# Reshaping a minibinder for the ribosomal subunit interface protein

The target is the ribosomal subunit interface protein from Pseudomonadota.

Target sequence: MQVQLNTDKSIVGSPGLQQHVQQLLEHELKHLAKEITRIEVHLNDESSSRSGADDKRCLLEARVAKMQPFSAEHRASSIDLAINGAAEQLSRAVKSALEKTDTAAKRAVSIKHMDHGQAPE

Starting binder, the initial baseline: EAEIRAAQQRELNEVWNELNPRIDELEALLEAGEGDPAANYREYQRLMKEKKNRKLAIHDKYKRKLRAFRAAA

A model of the two together, with the target as the first chain:
Amino acid sequence: MQVQLNTDKSIVGSPGLQQHVQQLLEHELKHLAKEITRIEVHLNDESSSRSGADDKRCLLEARVAKMQPFSAEHRASSIDLAINGAAEQLSRAVKSALEKTDTAAKRAVSIKHMDHGQAPE
Amino acid sequence: EAEIRAAQQRELNEVWNELNPRIDELEALLEAGEGDPAANYREYQRLMKEKKNRKLAIHDKYKRKLRAFRAAA
Repeated sequence: MQVQLNTDKSIVGSPGLQQHVQQLLEHELKHLAKEITRIEVHLNDESSSRSGADDKRCLLEARVAKMQPFSAEHRASSIDLAINGAAEQLSRAVKSALEKTDTAAKRAVSIKHMDHGQAPE
Repeated sequence: EAEIRAAQQRELNEVWNELNPRIDELEALLEAGEGDPAANYREYQRLMKEKKNRKLAIHDKYKRKLRAFRAAA
């Protein structure tokens, strides 16, 4: 799983931040690591243009083989919380889409195995 | 609620279909070191920023729609 980190001018990108984001996403999304080929990460600090506690924003885009990309966005009080929140939303979206695809494949196999009087489940 | 999420997905798909092919081409040129590197990087940055801004606007728009729907339910 390849992670590309982009920050706007309000957040200074660094090799340390890159590694930290990579480790967070690898942990949060490790159950989908075989499915996700690439994640684009964008981190924003909205403190100058937004009042309130949730001034960090994370936008994720995941590329999954043979599917359209997935996107998730979350605002939180810290960069870590914004990343974790967006990753949870992304995980649900990818799992849901894979589940629909997997169900269609399982139905095709089950039809082939049902040709001789097997009881329906 | 499912109709709102489907509309959001369609708007996101439009952004990706419009921008990702050229972004991917520029990434390949930059990795290979082909063409004019300064011009290619400048255009890549412009398109990446455009894609980011359009996706953020779509997320904000549909968050408001979902929030309003849930409050009415």

All structures and outcomes here are computed, not measured: each reported effect rests on a structure prediction model's score for the interface.

## 1. W16F

Taken alone, the W16F mutant was predicted to bind the target more tightly than the baseline. Residue 16 sits on the binder's first helix. W16 had hydrogen-bonded to target E61 and packed against E61, P69, F70 and S71. F16 kept only the packing on E61 and P69, but its neighbors made new contacts: binder Q9 hydrogen-bonded to the backbone of P69, N20 hydrogen-bonded to E61, and K51 packed against E61. The salt bridge from binder D60 to target R57 was lost. The smaller aromatic ring may have covered enough of the surface while leaving room for these neighbors. F16 entered the baseline.

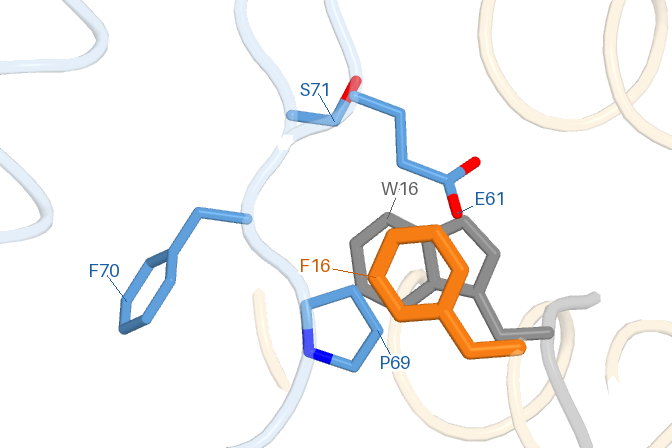
Close-up of W16F, with the old side chain in gray, the new one in orange and target residues E61, P69, F70 and S71 in blue. Each close-up shows one of several predicted models, with close polar atoms joined by dashes; only those that persist from model to model count as bonds in the text.

## 2. D24Q

In the D24Q mutant, recognition of the target was predicted to be poorer than in the baseline. D24, on the first helix, had formed a salt bridge with target R63. Q24 made only marginal contact with that arginine. Glutamine is polar but uncharged, so the likeliest reason is the loss of charge pairing. A regained salt bridge between binder D60 and target R57 did not offset the change. The baseline kept D24.

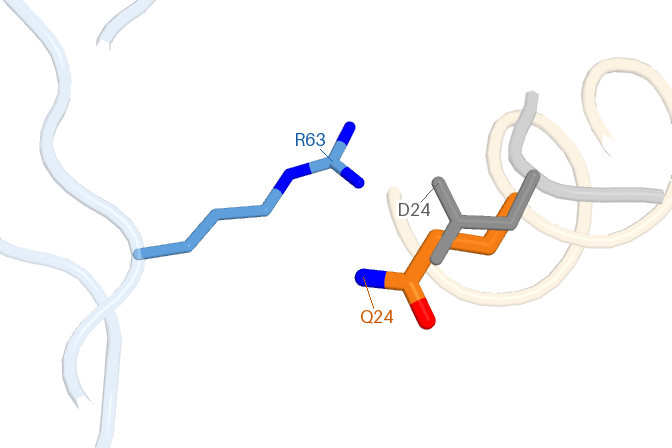
Close-up of D24Q beside target residue R63.

## 3. N13A and D24E

N13A with D24E, binder against the target: a predicted regression from the baseline. Both positions lie on the first helix. E24 preserved the salt bridge with target R63, as expected of a side chain with the same charge. A13, however, lost the packing that N13 had made on target Q68, and binder Q9 no longer hydrogen-bonded to the backbone of P69. The shorter alanine may have left the area around Q68 poorly covered, but the mutations were made together and their effects cannot be separated. Neither was carried forward.

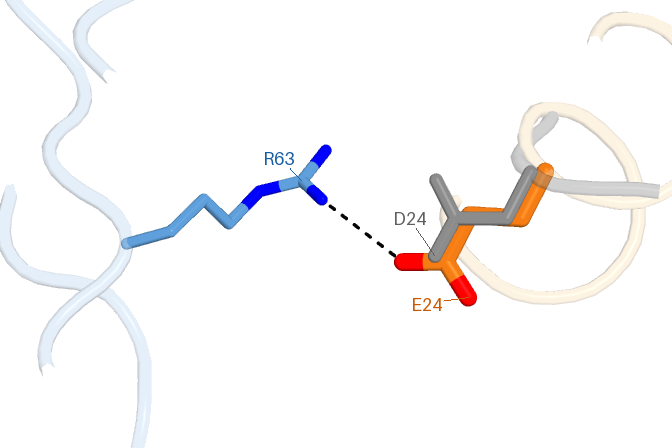
Close-up of D24E beside target residue R63.

## 4. Y44Q and K51R

With Y44Q and K51R, the binder was predicted to hold the target far less firmly than the baseline did. Both residues belong to the second helix. Y44 had hydrogen-bonded to target Q4, whereas Q44 made no lasting contact. R51 retained the salt bridges that K51 had formed with target E40 and E61, and it remained near the like-charged R63, but it no longer packed against E61. The loss of the tyrosine's contact may have contributed, since the positive charge at position 51 was preserved. The pair does not settle how much each mutation cost, and the baseline stood.

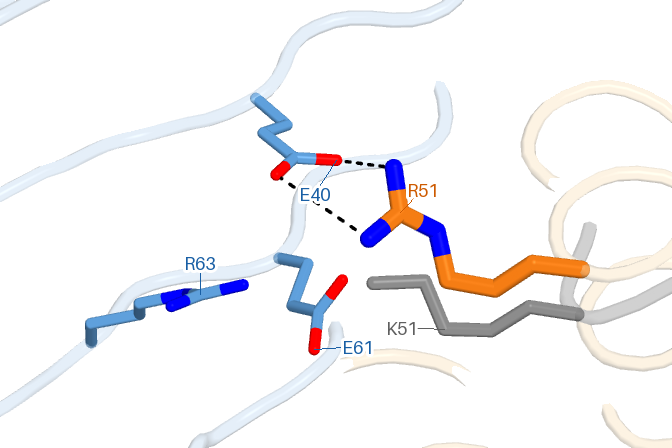
Close-up of K51R beside target residues E40, E61 and R63.

## 5. N20K and K52R

Taken together, N20K and K52R were predicted to make the mutant bind less tightly than the baseline. N20, on the first helix, had hydrogen-bonded to target E61; K20 made no steady contact. On the second helix, R52 still packed on target H42, much as K52 had. Around them, F16 packed on target R63, D60 regained its salt bridge with R57, and the hydrogen bond to target S71 passed from binder H59 to K55. The lost contact at position 20 is a plausible cause, though the pairing leaves this unproven. The baseline retained N20 and K52.

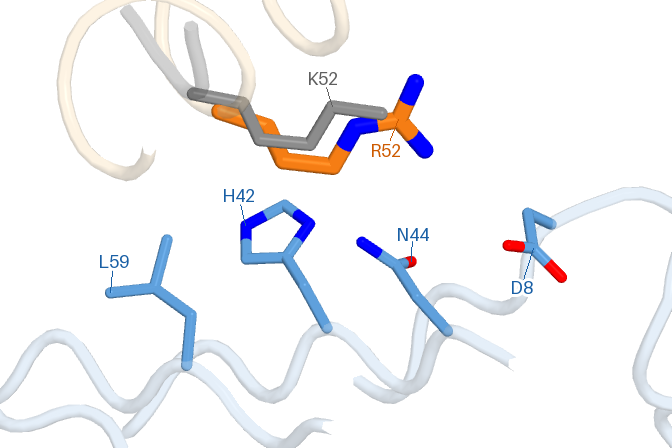
Close-up of K52R beside target residues D8, H42, N44 and L59.

## 6. D60E

In the D60E mutant, recognition of the target was predicted to be about equal to that of the baseline. D60, on the second helix, had formed a salt bridge with target R75, and E60 formed the same one. Both side chains carry a negative charge, and the extra length of glutamate apparently made little difference. The baseline kept D60.

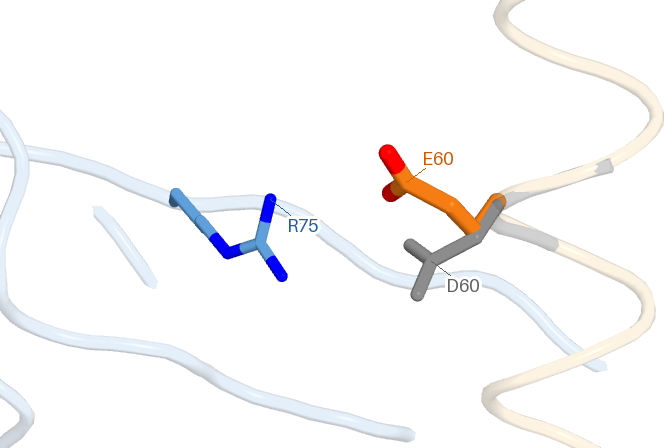
Close-up of D60E beside target residue R75.

## 7. K51E and H59L

K51E with H59L, binder against the target: a large predicted regression from the baseline. In the baseline, K51 on the second helix formed salt bridges with target E40 and E61. Farther along that helix, H59 hydrogen-bonded to target S71 and packed on S71, A72 and E73. The mutant's predicted placement was too uncertain for its new contacts to be read. Glutamate at position 51 would bring negative charge toward two acidic target residues, so repulsion is a reasonable suspicion. Leucine also lacks the polar group that histidine offered S71. The two effects remain entangled, and the baseline was unchanged.

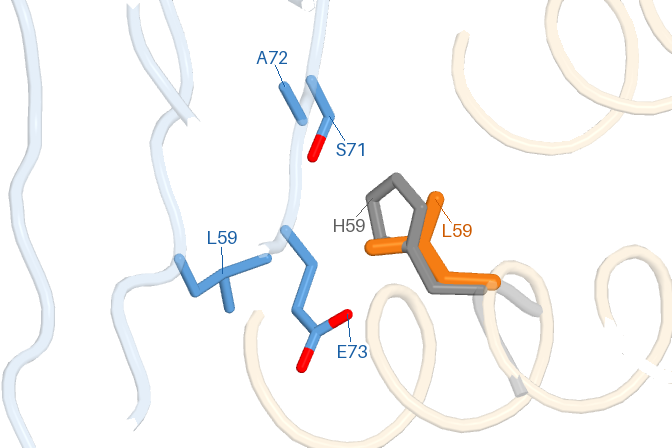
Close-up of H59L, with the variant laid onto the earlier design's pose, beside target residues L59, S71, A72 and E73.

## 8. K51G and L56T

With K51G and L56T, the binder was predicted to hold the target far less firmly than the baseline did. Both mutations fell on the second helix. K51 had supplied the salt bridges to target E40 and E61, while L56 had packed on target R57 and L59. Once again the model gave no dependable placement for the mutant, so its contacts cannot be described. Glycine has no side chain with which to replace the lysine's charge, and threonine is smaller and more polar than leucine; either change could have weakened the interface. Neither was adopted.

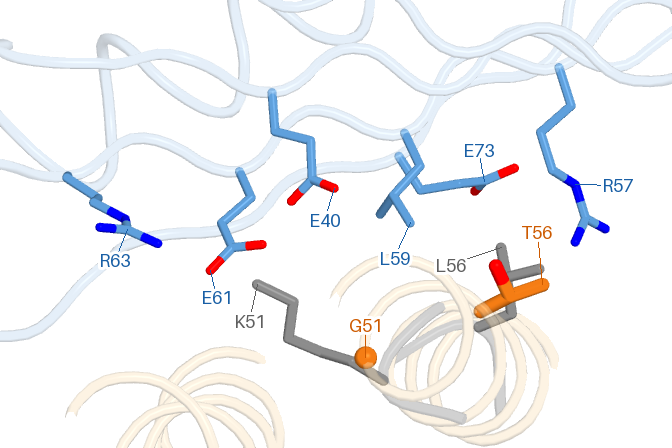
Close-up of L56T and K51G beside target residues E40, R57, L59, E61, R63 and E73.

## 9. N13Q and K52Y

Taken together, N13Q and K52Y were predicted to make the mutant bind less tightly than the baseline. On the first helix, Q13 kept the packing on target Q68. On the second, Y52 appeared to gain: it packed on target H42 and L59 and hydrogen-bonded to N44 and R57, where K52 had packed on H42 alone. Binder L56, however, lost its packing on L59. The bulky tyrosine may have displaced its neighbor, but the contacts do not fully explain the result. The baseline retained N13 and K52.

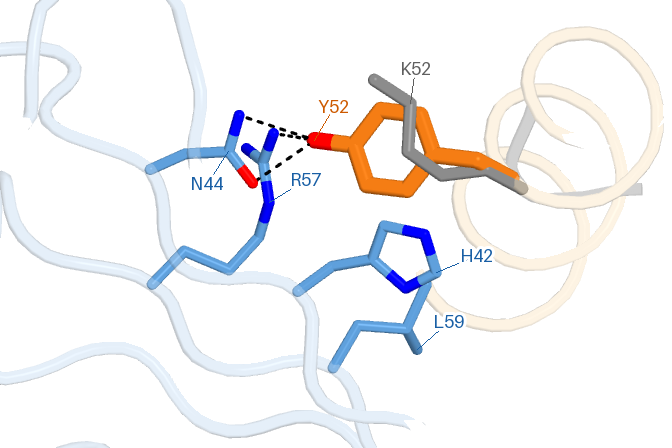
Close-up of K52Y beside target residues H42, N44, R57 and L59.

## 10. F16Y and L56M

In the mutant carrying F16Y and L56M, recognition of the target was predicted to be poorer than in the baseline. Y16, on the first helix, still packed on target E61 and P69. M56, on the second, packed on N44 as well as R57 and L59, and its backbone hydrogen-bonded to R57. The losses lay nearby: Q9 gave up its hydrogen bond to the backbone of P69, N20 its hydrogen bond to E61, and K51 its packing on E61. Adding a polar hydroxyl at position 16 may have disturbed these neighbors, but L56M could equally have been responsible. F16 and L56 stayed in the baseline.

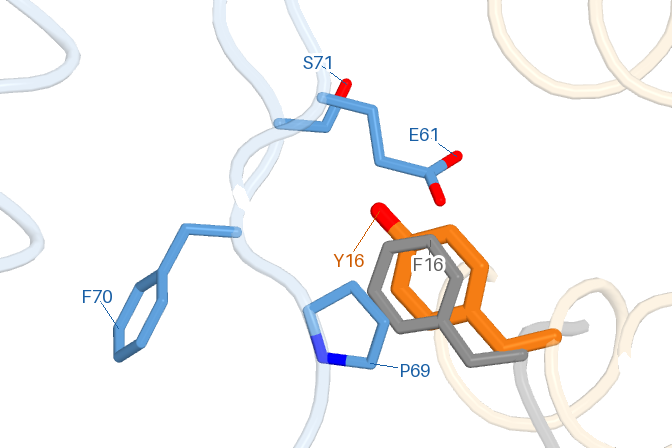
Close-up of F16Y beside target residues E61, P69, F70 and S71.

## 11. R5Y and K55M

R5Y with K55M, binder against the target: a predicted improvement on the baseline. R5, on the first helix, had sat near the like-charged target R92, while Y5 made no steady contact. On the second helix, K55 had formed salt bridges with target E40 and E61 and packed on L59. M55 gave up the salt bridges but packed on both L59 and E61. Methionine's uncharged, flexible chain may suit the greasy surface of L59, and removing the charge near R92 may also have helped. The pair does not apportion the gain. Both mutations entered the baseline.

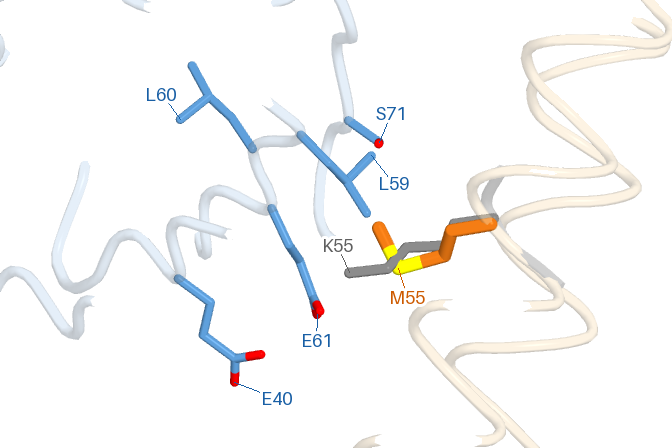
Close-up of K55M beside target residues E40, L59, L60, E61 and S71.

## 12. L12M

With L12M, the binder was predicted to hold the target about as firmly as the baseline did. L12, on the first helix, had packed on target S71, and M12 did the same. The two side chains are both hydrophobic and similar in size, which probably explains the small effect. Binder K52 also came to pack on L59, without a clear benefit. The baseline kept L12.

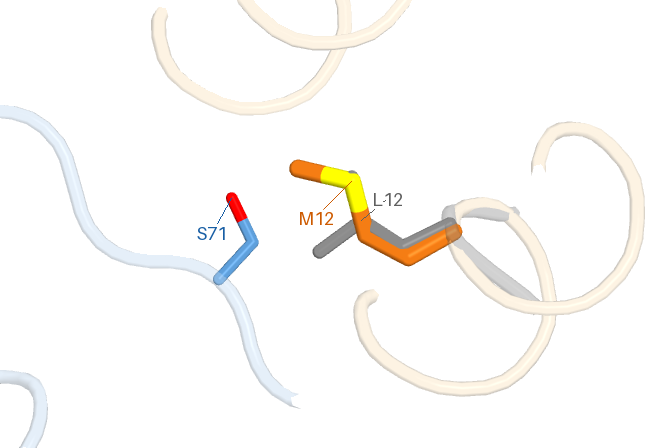
Close-up of L12M beside target residue S71.

## 13. K52V and A73Q

Taken together, K52V and A73Q were predicted to make the mutant bind more tightly than the baseline. On the second helix, K52 had packed on target H42; V52 packed on both H42 and L59. Binder M48 also came to pack on H42, although M55 lost its packing on E61. At the end of the chain, neither A73 nor Q73 made steady contact with the target. A compact hydrophobic side chain plausibly suited H42 and L59 better than a charged one, though A73Q cannot be excluded as a contributor. Both mutations entered the baseline.

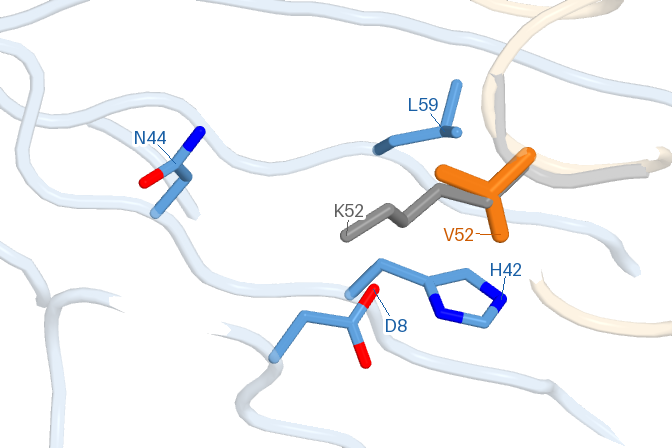
Close-up of K52V beside target residues D8, H42, N44 and L59.

## 14. L12A and F16Y

In the mutant carrying L12A and F16Y, recognition of the target was predicted to be poorer than in the baseline. Both changes were on the first helix. A12 lost the packing that L12 had made on target S71. Y16 kept its packing on E61 and P69 and added a hydrogen bond to S71, while N17 gained one to Q68 and the backbone of L56 gained one to R57. These polar gains evidently did not compensate. Alanine's small size may have left S71 less well covered, but the separate contributions are unknown. L12 and F16 remained.

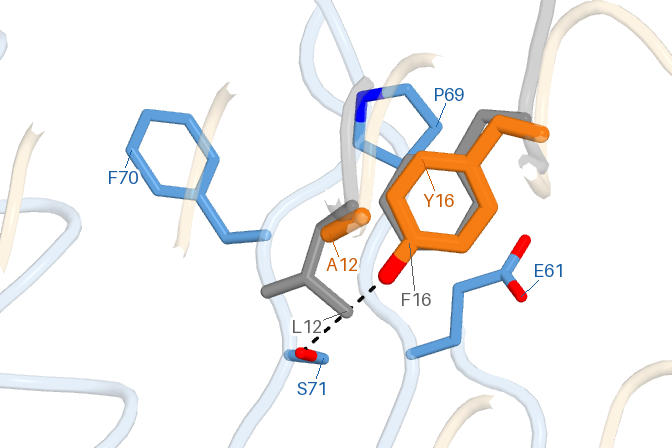
Close-up of F16Y and L12A beside target residues E61, P69, F70 and S71.

## 15. M55F

M55F, binder against the target: a predicted regression from the baseline. M55, on the second helix, had packed on target L59. F55 packed on L59 and E61, and binder F16 additionally packed on F70. The listed contacts therefore do not explain the decline. One possibility is that the rigid aromatic ring fitted less comfortably than methionine's flexible chain. The baseline kept M55.

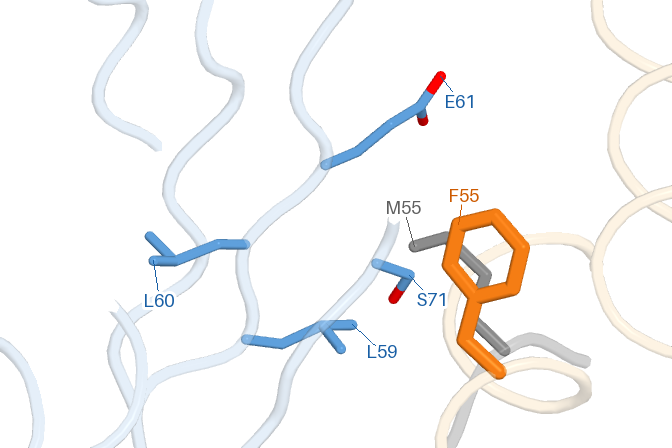
Close-up of M55F beside target residues L59, L60, E61 and S71.

## 16. N20V and V52I

With N20V and V52I, the binder was predicted to hold the target less firmly than the baseline did. On the first helix, V20 lost the hydrogen bond that N20 had made to target E61 and only grazed E61 and R63. On the second, I52 kept the packing on H42 but not on L59, and M48 lost its packing on H42. K51 and M55 both packed on E61, and the backbone of L56 hydrogen-bonded to R57, without rescuing the mutant. Valine cannot replace asparagine's side-chain hydrogen bond, a likely but unisolated cause. The baseline was retained.

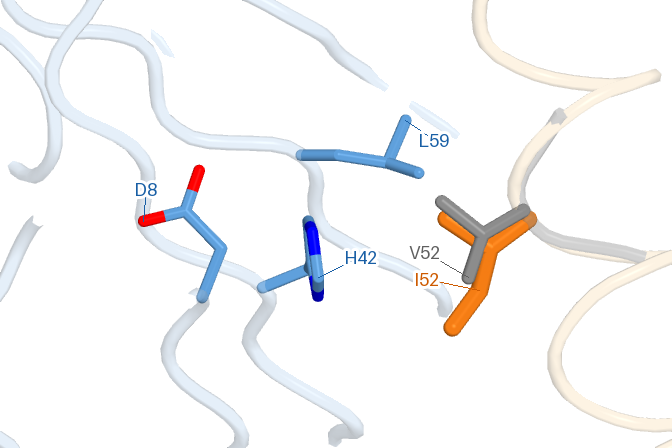
Close-up of V52I beside target residues D8, H42 and L59.

## The final design

The best design overall was the baseline established by K52V and A73Q, which also carried W16F, R5Y and K55M. It was predicted to bind far better than the starting binder.

Final binder: EAEIYAAQQRELNEVFNELNPRIDELEALLEAGEGDPAANYREYQRLMKEKVNRMLAIHDKYKRKLRAFRAAQ

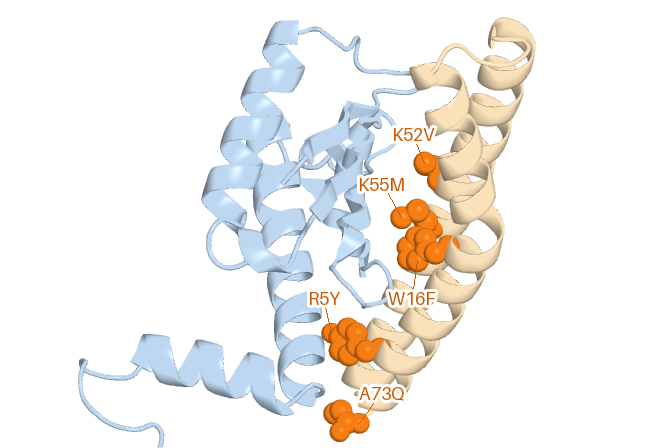
The whole final complex, with the target in pale blue, the binder in pale orange and the side chains that differ from the start as orange spheres.

## What this target wants from a binder

The predictions favor a binder that matches charge at the edges and places modest hydrophobic side chains between. On the first helix, position 16 favored phenylalanine over tryptophan against target E61 and P69; tyrosine appeared only in weaker pairs. Position 12 accepted leucine or methionine beside S71. Position 24 favored a negative charge facing R63, since neutral glutamine did worse alone. Asparagine at position 20 seemed useful for its hydrogen bond to E61, as both replacements lost it, though always alongside another mutation.

On the second helix, position 51 appeared to need lysine facing E40 and E61; every replacement came in a much weaker pair. Position 60 accepted either acid opposite R75. Position 55 favored methionine over phenylalanine near L59, and position 52 seemed to favor valine near H42 and L59. Leucine at position 56, tyrosine at 44 and histidine at 59 are sensible to keep, although none was tested alone. E27 and K63, which formed salt bridges with R38 and E73, were never varied.

The predictions advise against removing charges that pair with the target, placing acids near E40 and E61, or assuming that more contacts mean a better binder.